# Substitutions in a minibinder against a Chryseobacterium CpXC protein

The binder covered the N-terminal strand of a CpXC domain-containing protein from Chryseobacterium, along with neighboring loops and a largely hydrophobic patch of helix and strand. It was a 67-residue minibinder that paired its own strand with the target's and laid helices alongside.

Target sequence: MAIIIQNQSECPICHTILYDHQNIVMFPAFISNTKDPLYLFNDAGIHYSCLKKHSSGNKALGFMEKVMFKIKPENRICDISKNLIDLPENYLFINLLTSDEKEKLYSFNIMNIDIRNISMWPDRQDFIGTAEQFLVDEKWEFMSSFNYLEYVLEKIKSCP

Starting binder sequence: SFNGFISIRVTEEELRKLVDAARARGLVDKPASKLTPLQQAAYLESKQGDPEFMRQVEEILRELGLI

Computed backbone of the complex, before any changes:
């Protein structure tokens, strides 16, 4: 959830106020790992000019666009069954877990999952092992009382 | 359940109403009156990793007419 307070909130790149007349790009909460190098863009309003100048700006935009496309109701295809997920109660979205292509966890980024299909997911145990190792290696950090990676792990592990 | 991401531009008054409504539901434990506007925003954003928190915040936003 991005909360921009009119005439008070600042761009995280230049640290100047986000005025209503400026061209501002709004990033969603697409990153939960505070150790991720793209966390700077998470849940922020950013001046378009600052975004274009930043060396990671295009990479951050690319991930945001993929996430926003994937979560549209018409695009909620289960990555396990290849069927549309039409009921909100059945929908589990795995967000961006890591921006590092060298991490094994990277292959599990940005997934639509029907929770009814988790028992049939061929990569279920590989996901669990990879995500747990990422936690043990201290590659994951969170600022709130909520550990998103542990939440996703418990959801995946608790299904039949 | 996941309903999507939320991005809002708010006044200080609207933000106070959101924080106090979240507290009335037991989602947060500090009143808006104990926080600056920037602290209020950061406080809510610190909780957003929890999908259940976000689901209830979306309900509050609809009740307040902010979405």
């Amino acid at each position: 959830m991005a909360i921009i307070i009119q005439n008070q909130s600042e761009c995280p790149i230049c640290h100047t106020i986000l005025y209503d007349h400026q061209n501002i790009v709004m990033f969603p909460a697409f990153i939960s790992n505070t150790k991720d190098p793209l966390y700077l863009f998470n849940d922020a309003g950013i001046h378009y000019s600052c975004l274009k100048k930043h060396s990671s700006g295009n990479k951050a935009l690319g991930f945001m666009e993929k996430v926003m496309f994937k979560i549209k109701p018409e695009n909620r295809i289960c990555d396990i069954s290849k069927n549309l997920i039409d009921l909100p109660e059945n929908y589990l979205f795995i967000n961006l877990l890591t921006s590092d292509e060298k991490e094994k966890l990277y292959s599990f980024n940005i997934m639509n999952i029907d929770i009814r299909n988790i028992s049939m997911w061929p990569d279920r145990q590989d996901f669990i092992g990879t995500a747990e190792q990422f936690l043990v290696d201290e590659k994951w950090e969170f600022m709130s009382s909520f550990n998103y990676l542990e939440y996703v792990l418990e959801k995946i592990k608790s299904c039949p | 359940s996941f309903n999507g991401f939320i991005s809002i531009r708010v006044t200080e008054e609207e933000l106070r109403k959101l924080v106090d409504a979240a507290r009335a539901r037991g989602l947060v434990d500090k009143p808006a009156s104990k926080l600056t506007p920037l602290q209020q925003a950061a406080y809510l954003e610190s909780k957003q990793g929890d999908p259940e928190f976000m689901r209830q915040v979306e309900e509050i936003l609809r009740e307040l007419g902010l979405i």

All structures and effects on binding came from computed models of the complex, and none was measured. Each variant was compared with its parent, the best design up to that point.

## 1. Glu45 to Arg

Glu45, in the binder's second helix, lay against target Ile3 and hydrogen-bonded to its backbone, close to the like charge of target Asp43. With arginine, the modelled interaction was about as strong as before. Arg45 formed a salt bridge with Asp43 but let go of Ile3, probably an even trade. The starting design remained the parent.

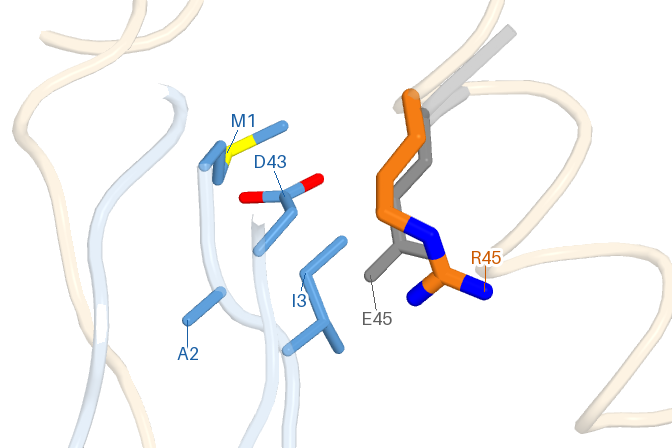
Binder Glu45 to Arg, with the old side chain in gray, the new one in orange, and target Met1, Ala2, Ile3 and Asp43 in blue. In every panel, a dashed line is a polar contact in that particular model; the text counts only contacts that most of the models share.

## 2. Gly49 to His

Gly49, in the loop after the binder's second helix, only grazed target Phe146. The calculation favored histidine here, and the variant became the parent. His49 packed against Phe146, and this meeting of rings apparently outweighed the contacts lost between binder Pro51 and Phe146 and between binder Val57 and target Met1.

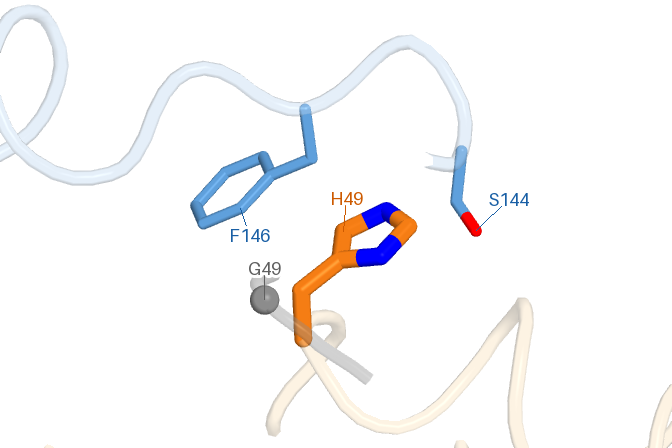
Binder Gly49 to His, with target Ser144 and Phe146.

## 3. Glu45 to Phe

Binder Glu45, still packed against and hydrogen-bonded to target Ile3, was next replaced by phenylalanine. The modelled interaction became much weaker, and glutamate stayed. Phe45 rested on target Asp43, and binder Leu38 lost target Ile5. Like arginine, the ring gave up the Ile3 hydrogen bond, but it offered no salt bridge in return, which may explain the difference.

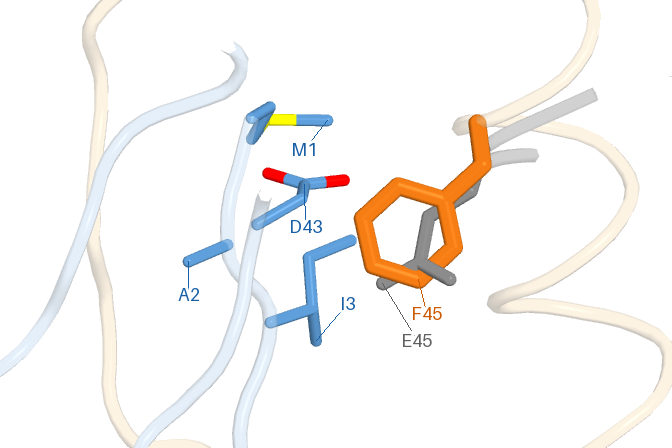
Binder Glu45 to Phe, with target Met1, Ala2, Ile3 and Asp43.

## 4. Phe2 to Tyr

Phe2, in the binder's N-terminal loop, had touched target Ile71, Tyr91 and Phe93 at the start but had no consistent partner in this parent. By the model, the tyrosine variant was about as likely to bind, and it was not kept. Tyr2 found no lasting contact either, suggesting little use for its hydroxyl, although binder Ser1 gained a backbone hydrogen bond with target Tyr91.

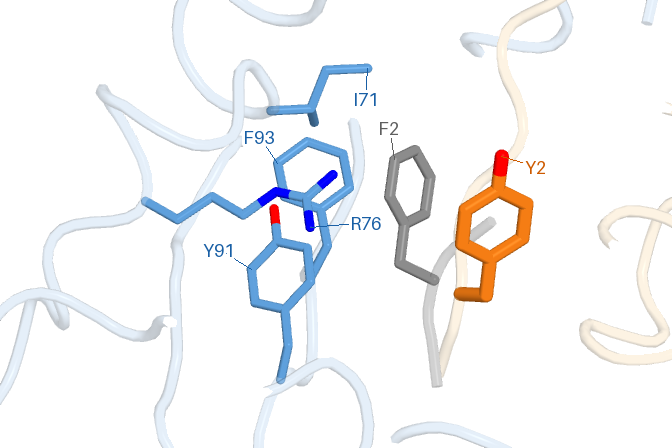
Binder Phe2 to Tyr, with target Ile71, Arg76, Tyr91 and Phe93.

## 5. Ser46 to Leu

Ser46, in the binder's second helix, made only glancing contact with target Ser144. The calculation was indifferent to leucine, so serine was retained. Even this larger side chain merely brushed target Met143 and Ser144, probably burying too little surface to matter.

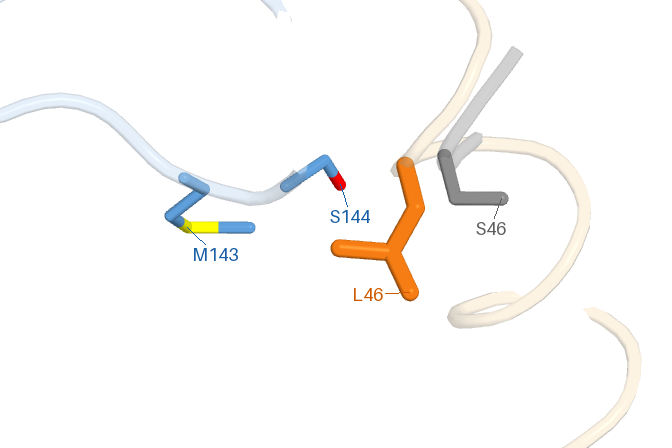
Binder Ser46 to Leu, with target Met143 and Ser144.

## 6. Ser1 to Arg

The binder's first residue, Ser1, lay just within reach of target Tyr91 and Tyr151. Arginine left the modelled interaction essentially unchanged and was set aside. Arg1 settled on no target residue, as might be expected of a flexible side chain at a chain end.

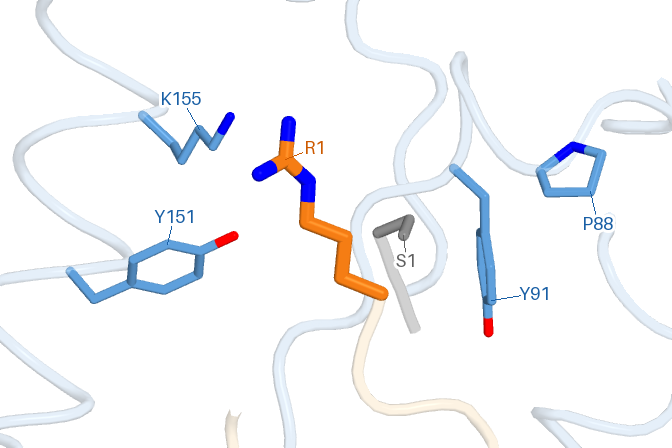
Binder Ser1 to Arg, with target Pro88, Tyr91, Tyr151 and Lys155.

## 7. Arg9 to Tyr

Arg9 projected from the binder's strand onto target Ile4 and Ile24. Tyrosine made the design more likely to bind, by the model, and was carried forward with His49.

Tyr9 kept that packing and extended it to target Gln6, Asp20 and Met26. Its side chain hydrogen-bonded to the backbone of target Leu18, Tyr19 and Asp20, while its own backbone bonded to Gln6. Tyrosine probably suited the site because its ring could cover the hydrophobic strand residues while holding a hydroxyl against the polar backbone of the loop.

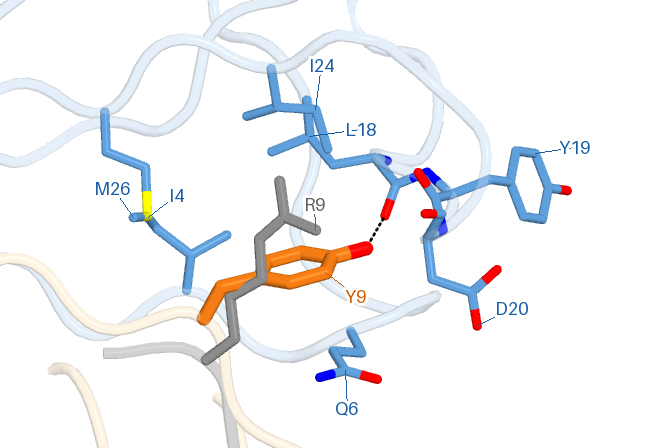
Binder Arg9 to Tyr, with target Ile4, Gln6, Leu18, Tyr19, Asp20, Ile24 and Met26.

## 8. Gly4 to Tyr

Gly4, in the loop leading into the binder's strand, shared a backbone hydrogen bond with target Met1. Tyrosine was strongly disfavored by the calculation and was dropped. Tyr4 held no stable contact, binder Phe5 lost target Phe93 and Asn95, and binder Tyr9 lost its backbone bond to target Gln6. Glycine may have allowed a backbone shape that a bulky residue could not adopt.

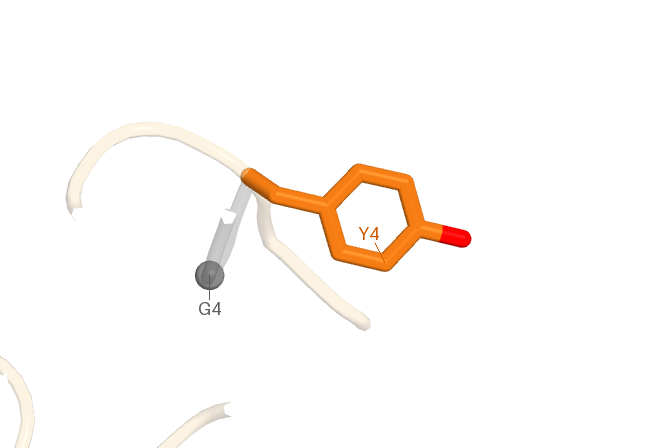
Binder Gly4 to Tyr, with no target residue near enough to be drawn.

## 9. Ser7 to Asn

Ser7, in the binder's strand, rested against target Met26. The modelled interaction was neither stronger nor weaker with asparagine, and the parent stood. Asn7 hydrogen-bonded to the backbone of target Ala2 and Met26 and also reached Pro28. Those gains may have been cancelled elsewhere, since binder Phe5 lost target Phe93 and Asn95, and binder Tyr9 its backbone bond to target Gln6.

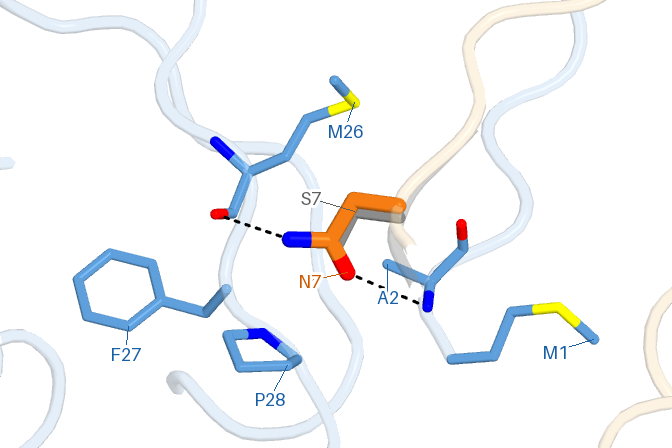
Binder Ser7 to Asn, with target Met1, Ala2, Met26, Phe27 and Pro28.

## 10. His49 to Tyr

This substitution enlarged the ring that binder His49 presented to target Phe146. The calculation favored neither version, so histidine stayed. Tyr49 lay against both Phe146 and target Ser144, while binder Tyr9 lost its contacts with target Asp20 and its backbone bond to Gln6. Either ring seemed an adequate partner for Phe146.

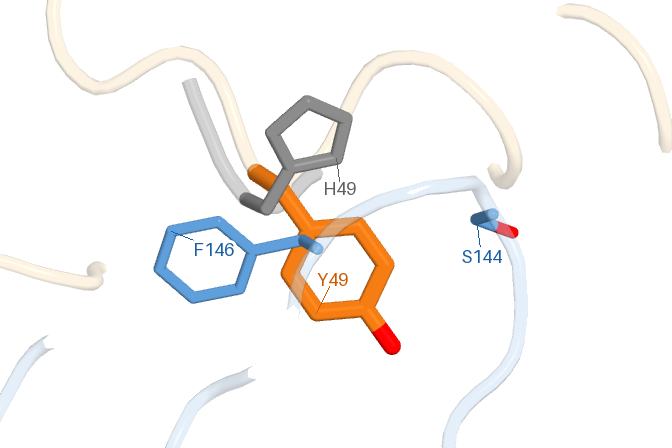
Binder His49 to Tyr, with target Ser144 and Phe146.

## 11. Leu15 to Lys

Leu15, in the binder's first helix, packed against target Ile5. By the model, the lysine variant was far less likely to bind, and it was discarded. Lys15 still touched Ile5, but binder Glu12 lost its hydrogen bond to target Gln8, and binder Leu38 and Ala41 came away from target Ile5 and Ile3, respectively. A charge in this hydrophobic cluster probably disturbed the seating of both helices.

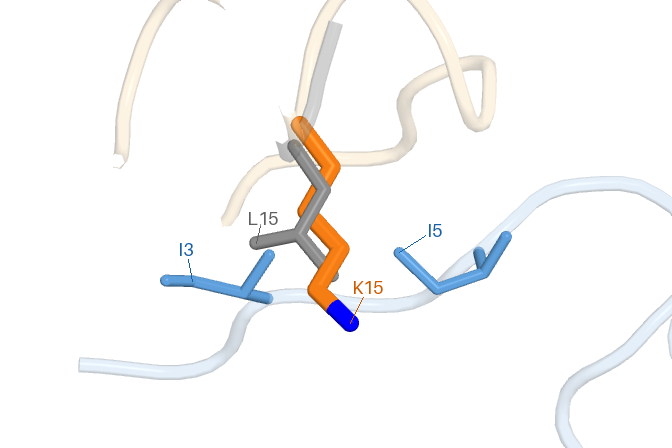
Binder Leu15 to Lys, with target Ile3 and Ile5.

## 12. His49 to Asp

Here the ring of binder His49, lying on target Phe146, gave way to a short acidic side chain. The modelled interaction weakened, and histidine was retained. Asp49 still touched Phe146, so the contacts alone did not explain the result. A carboxylate was plausibly a poorer match for an aromatic face than histidine or tyrosine.

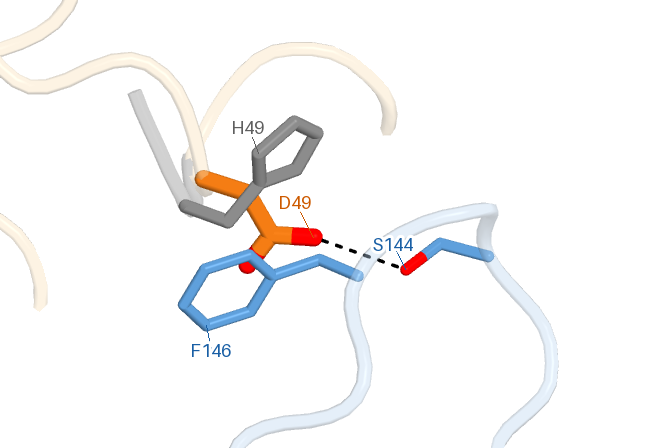
Binder His49 to Asp, with target Ser144 and Phe146.

## 13. Val10 to Arg

Val10 tied the binder's strand to target Ile4 and Gln6 through backbone hydrogen bonds. The calculation heavily disfavored arginine, and valine stayed. The variant could not be placed reliably on the target, so its contacts were unknown. One possibility is that the strand pairing depended on a compact, hydrophobic side chain at this position.

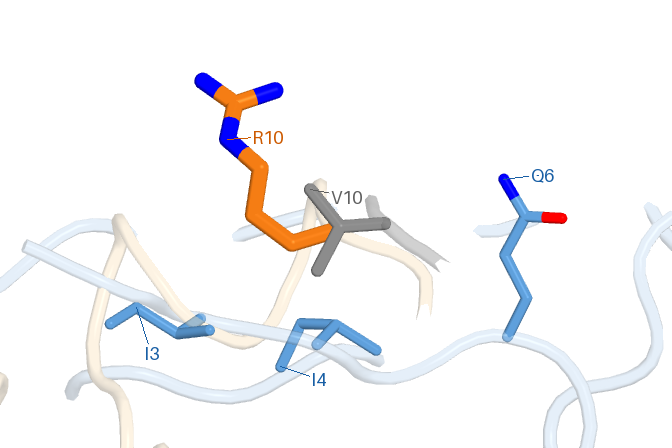
Binder Val10 to Arg, laid onto the parent's pose, with target Ile3, Ile4 and Gln6.

## 14. Ser7 to Tyr

Binder Ser7, beside target Met26, was this time exchanged for a large aromatic residue. A much weaker modelled interaction followed, and the substitution was not kept. Tyr7 packed against target Ala2 and Met26, but binder Phe5 lost target Asn95, and binder Tyr9 lost hydrogen bonds to target Gln6 and Tyr19. Asparagine had caused similar losses without penalty, so the ring's bulk may have been the deciding factor.

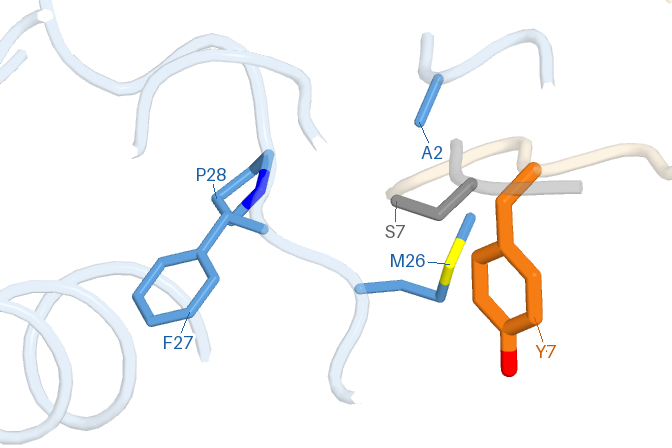
Binder Ser7 to Tyr, with target Ala2, Met26, Phe27 and Pro28.

## 15. Ser1 to Asn

In this parent, binder Ser1 only skimmed target Tyr151. Asparagine made the design no more or less likely to bind, by the model, and serine remained. Asn1 came near target Tyr91, Leu92, Phe93 and Tyr151, but apparently touched them too lightly to count.

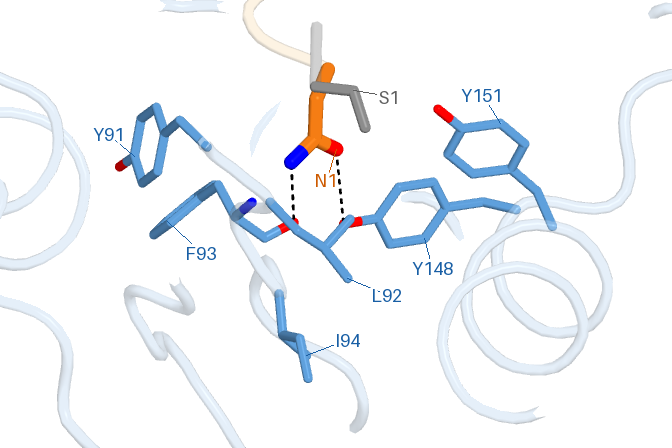
Binder Ser1 to Asn, with target Tyr91, Leu92, Phe93, Ile94, Tyr148 and Tyr151.

## 16. Ser1 to Ile

Isoleucine put a branched hydrophobic side chain where binder Ser1 had faintly touched target Tyr151. The modelled interaction held about level, and the parent was unchanged. Ile1 made backbone hydrogen bonds with target Pro88 and Tyr91 and leaned on Lys155. Meanwhile binder Phe5 lost target Asn95 and binder Tyr9 its bond to target Tyr19, perhaps offsetting the better-anchored terminus.

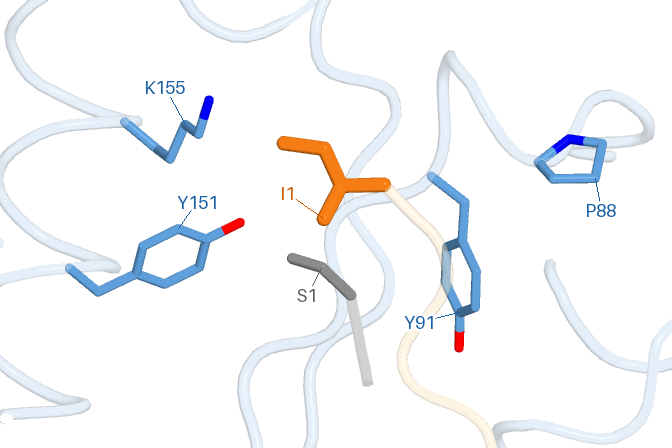
Binder Ser1 to Ile, with the parent laid onto the new pose beside target Pro88, Tyr91, Tyr151 and Lys155.

## 17. Phe2 to Asn

Binder Phe2 lay against target Phe146 and Tyr148 in this parent. The small, polar asparagine was favored by the calculation and was kept. Asn2 itself scarcely reached target Ile71, but binder Ser1 gained a hydrogen bond from its backbone to target Arg76, and binder Asn3 settled on target Tyr91. Binder Gln48 lost its packing against target Met1.

Phenylalanine had changed partners from parent to parent, and tyrosine had found no steady one. Removing the ring may therefore have let the neighboring residues sit better.

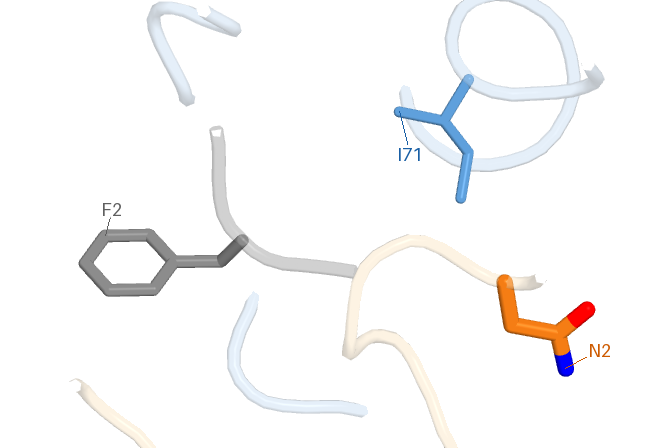
Binder Phe2 to Asn, with the parent laid onto the new pose beside target Ile71.

## 18. Val10 to Ser

Serine placed a small polar side chain at binder Val10, whose backbone paired with target Ile4 and Gln6. By the model, this variant was much less likely to bind, and valine was retained. As with arginine, no dependable arrangement of the complex emerged. Excess size could not explain both results, which pointed instead to valine's hydrophobicity and preference for strands.

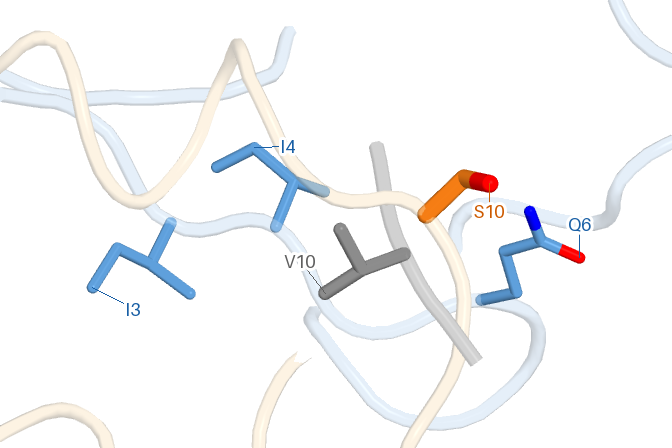
Binder Val10 to Ser, laid onto the parent's pose, with target Ile3, Ile4 and Gln6.

## The resulting design and the target's preferences

The best design overall was variant 17, which combined Gly49 to His, Arg9 to Tyr and Phe2 to Asn. By the model it was far more likely to bind than the starting design, and its interface was predicted with confidence.

Final binder sequence: SNNGFISIYVTEEELRKLVDAARARGLVDKPASKLTPLQQAAYLESKQHDPEFMRQVEEILRELGLI

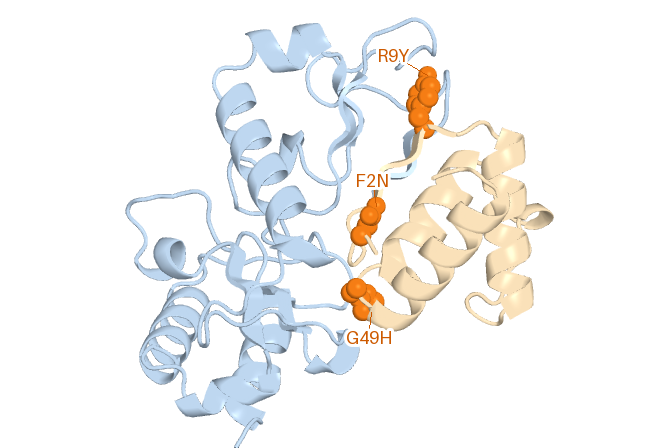
The whole final complex, with the target in pale blue, the binder in pale orange and the side chains that differ from the start as orange spheres.

The predictions favored a binder whose Ile6, Ile8 and Val10 paired backbone to backbone with target Ala2, Ile4 and Gln6. Around that pairing, binder Phe5 filled the patch that included target Pro28, Val67, Met68, Ile71 and Phe93, while binder Leu15, Leu38, Ala41 and Leu44 covered target Ile5 and Ile3.

Among the binder positions varied, the calculation preferred tyrosine at 9, for packing and hydrogen bonding together, and a ring such as histidine or tyrosine at 49, facing target Phe146. Position 2 did better with small, polar asparagine than with a ring. Position 45 accepted glutamate or arginine, each with a polar partner, and position 7 accepted serine or asparagine. The substitutions tried at 1 and 46 made little difference.

The predictions argued against large aromatic residues at binder positions 4, 7 and 45, an acid at 49 and a charge such as lysine at 15. They favored keeping glycine at 4, leucine at 15 and valine at 10, where neither a long charged side chain nor a small polar one was tolerated.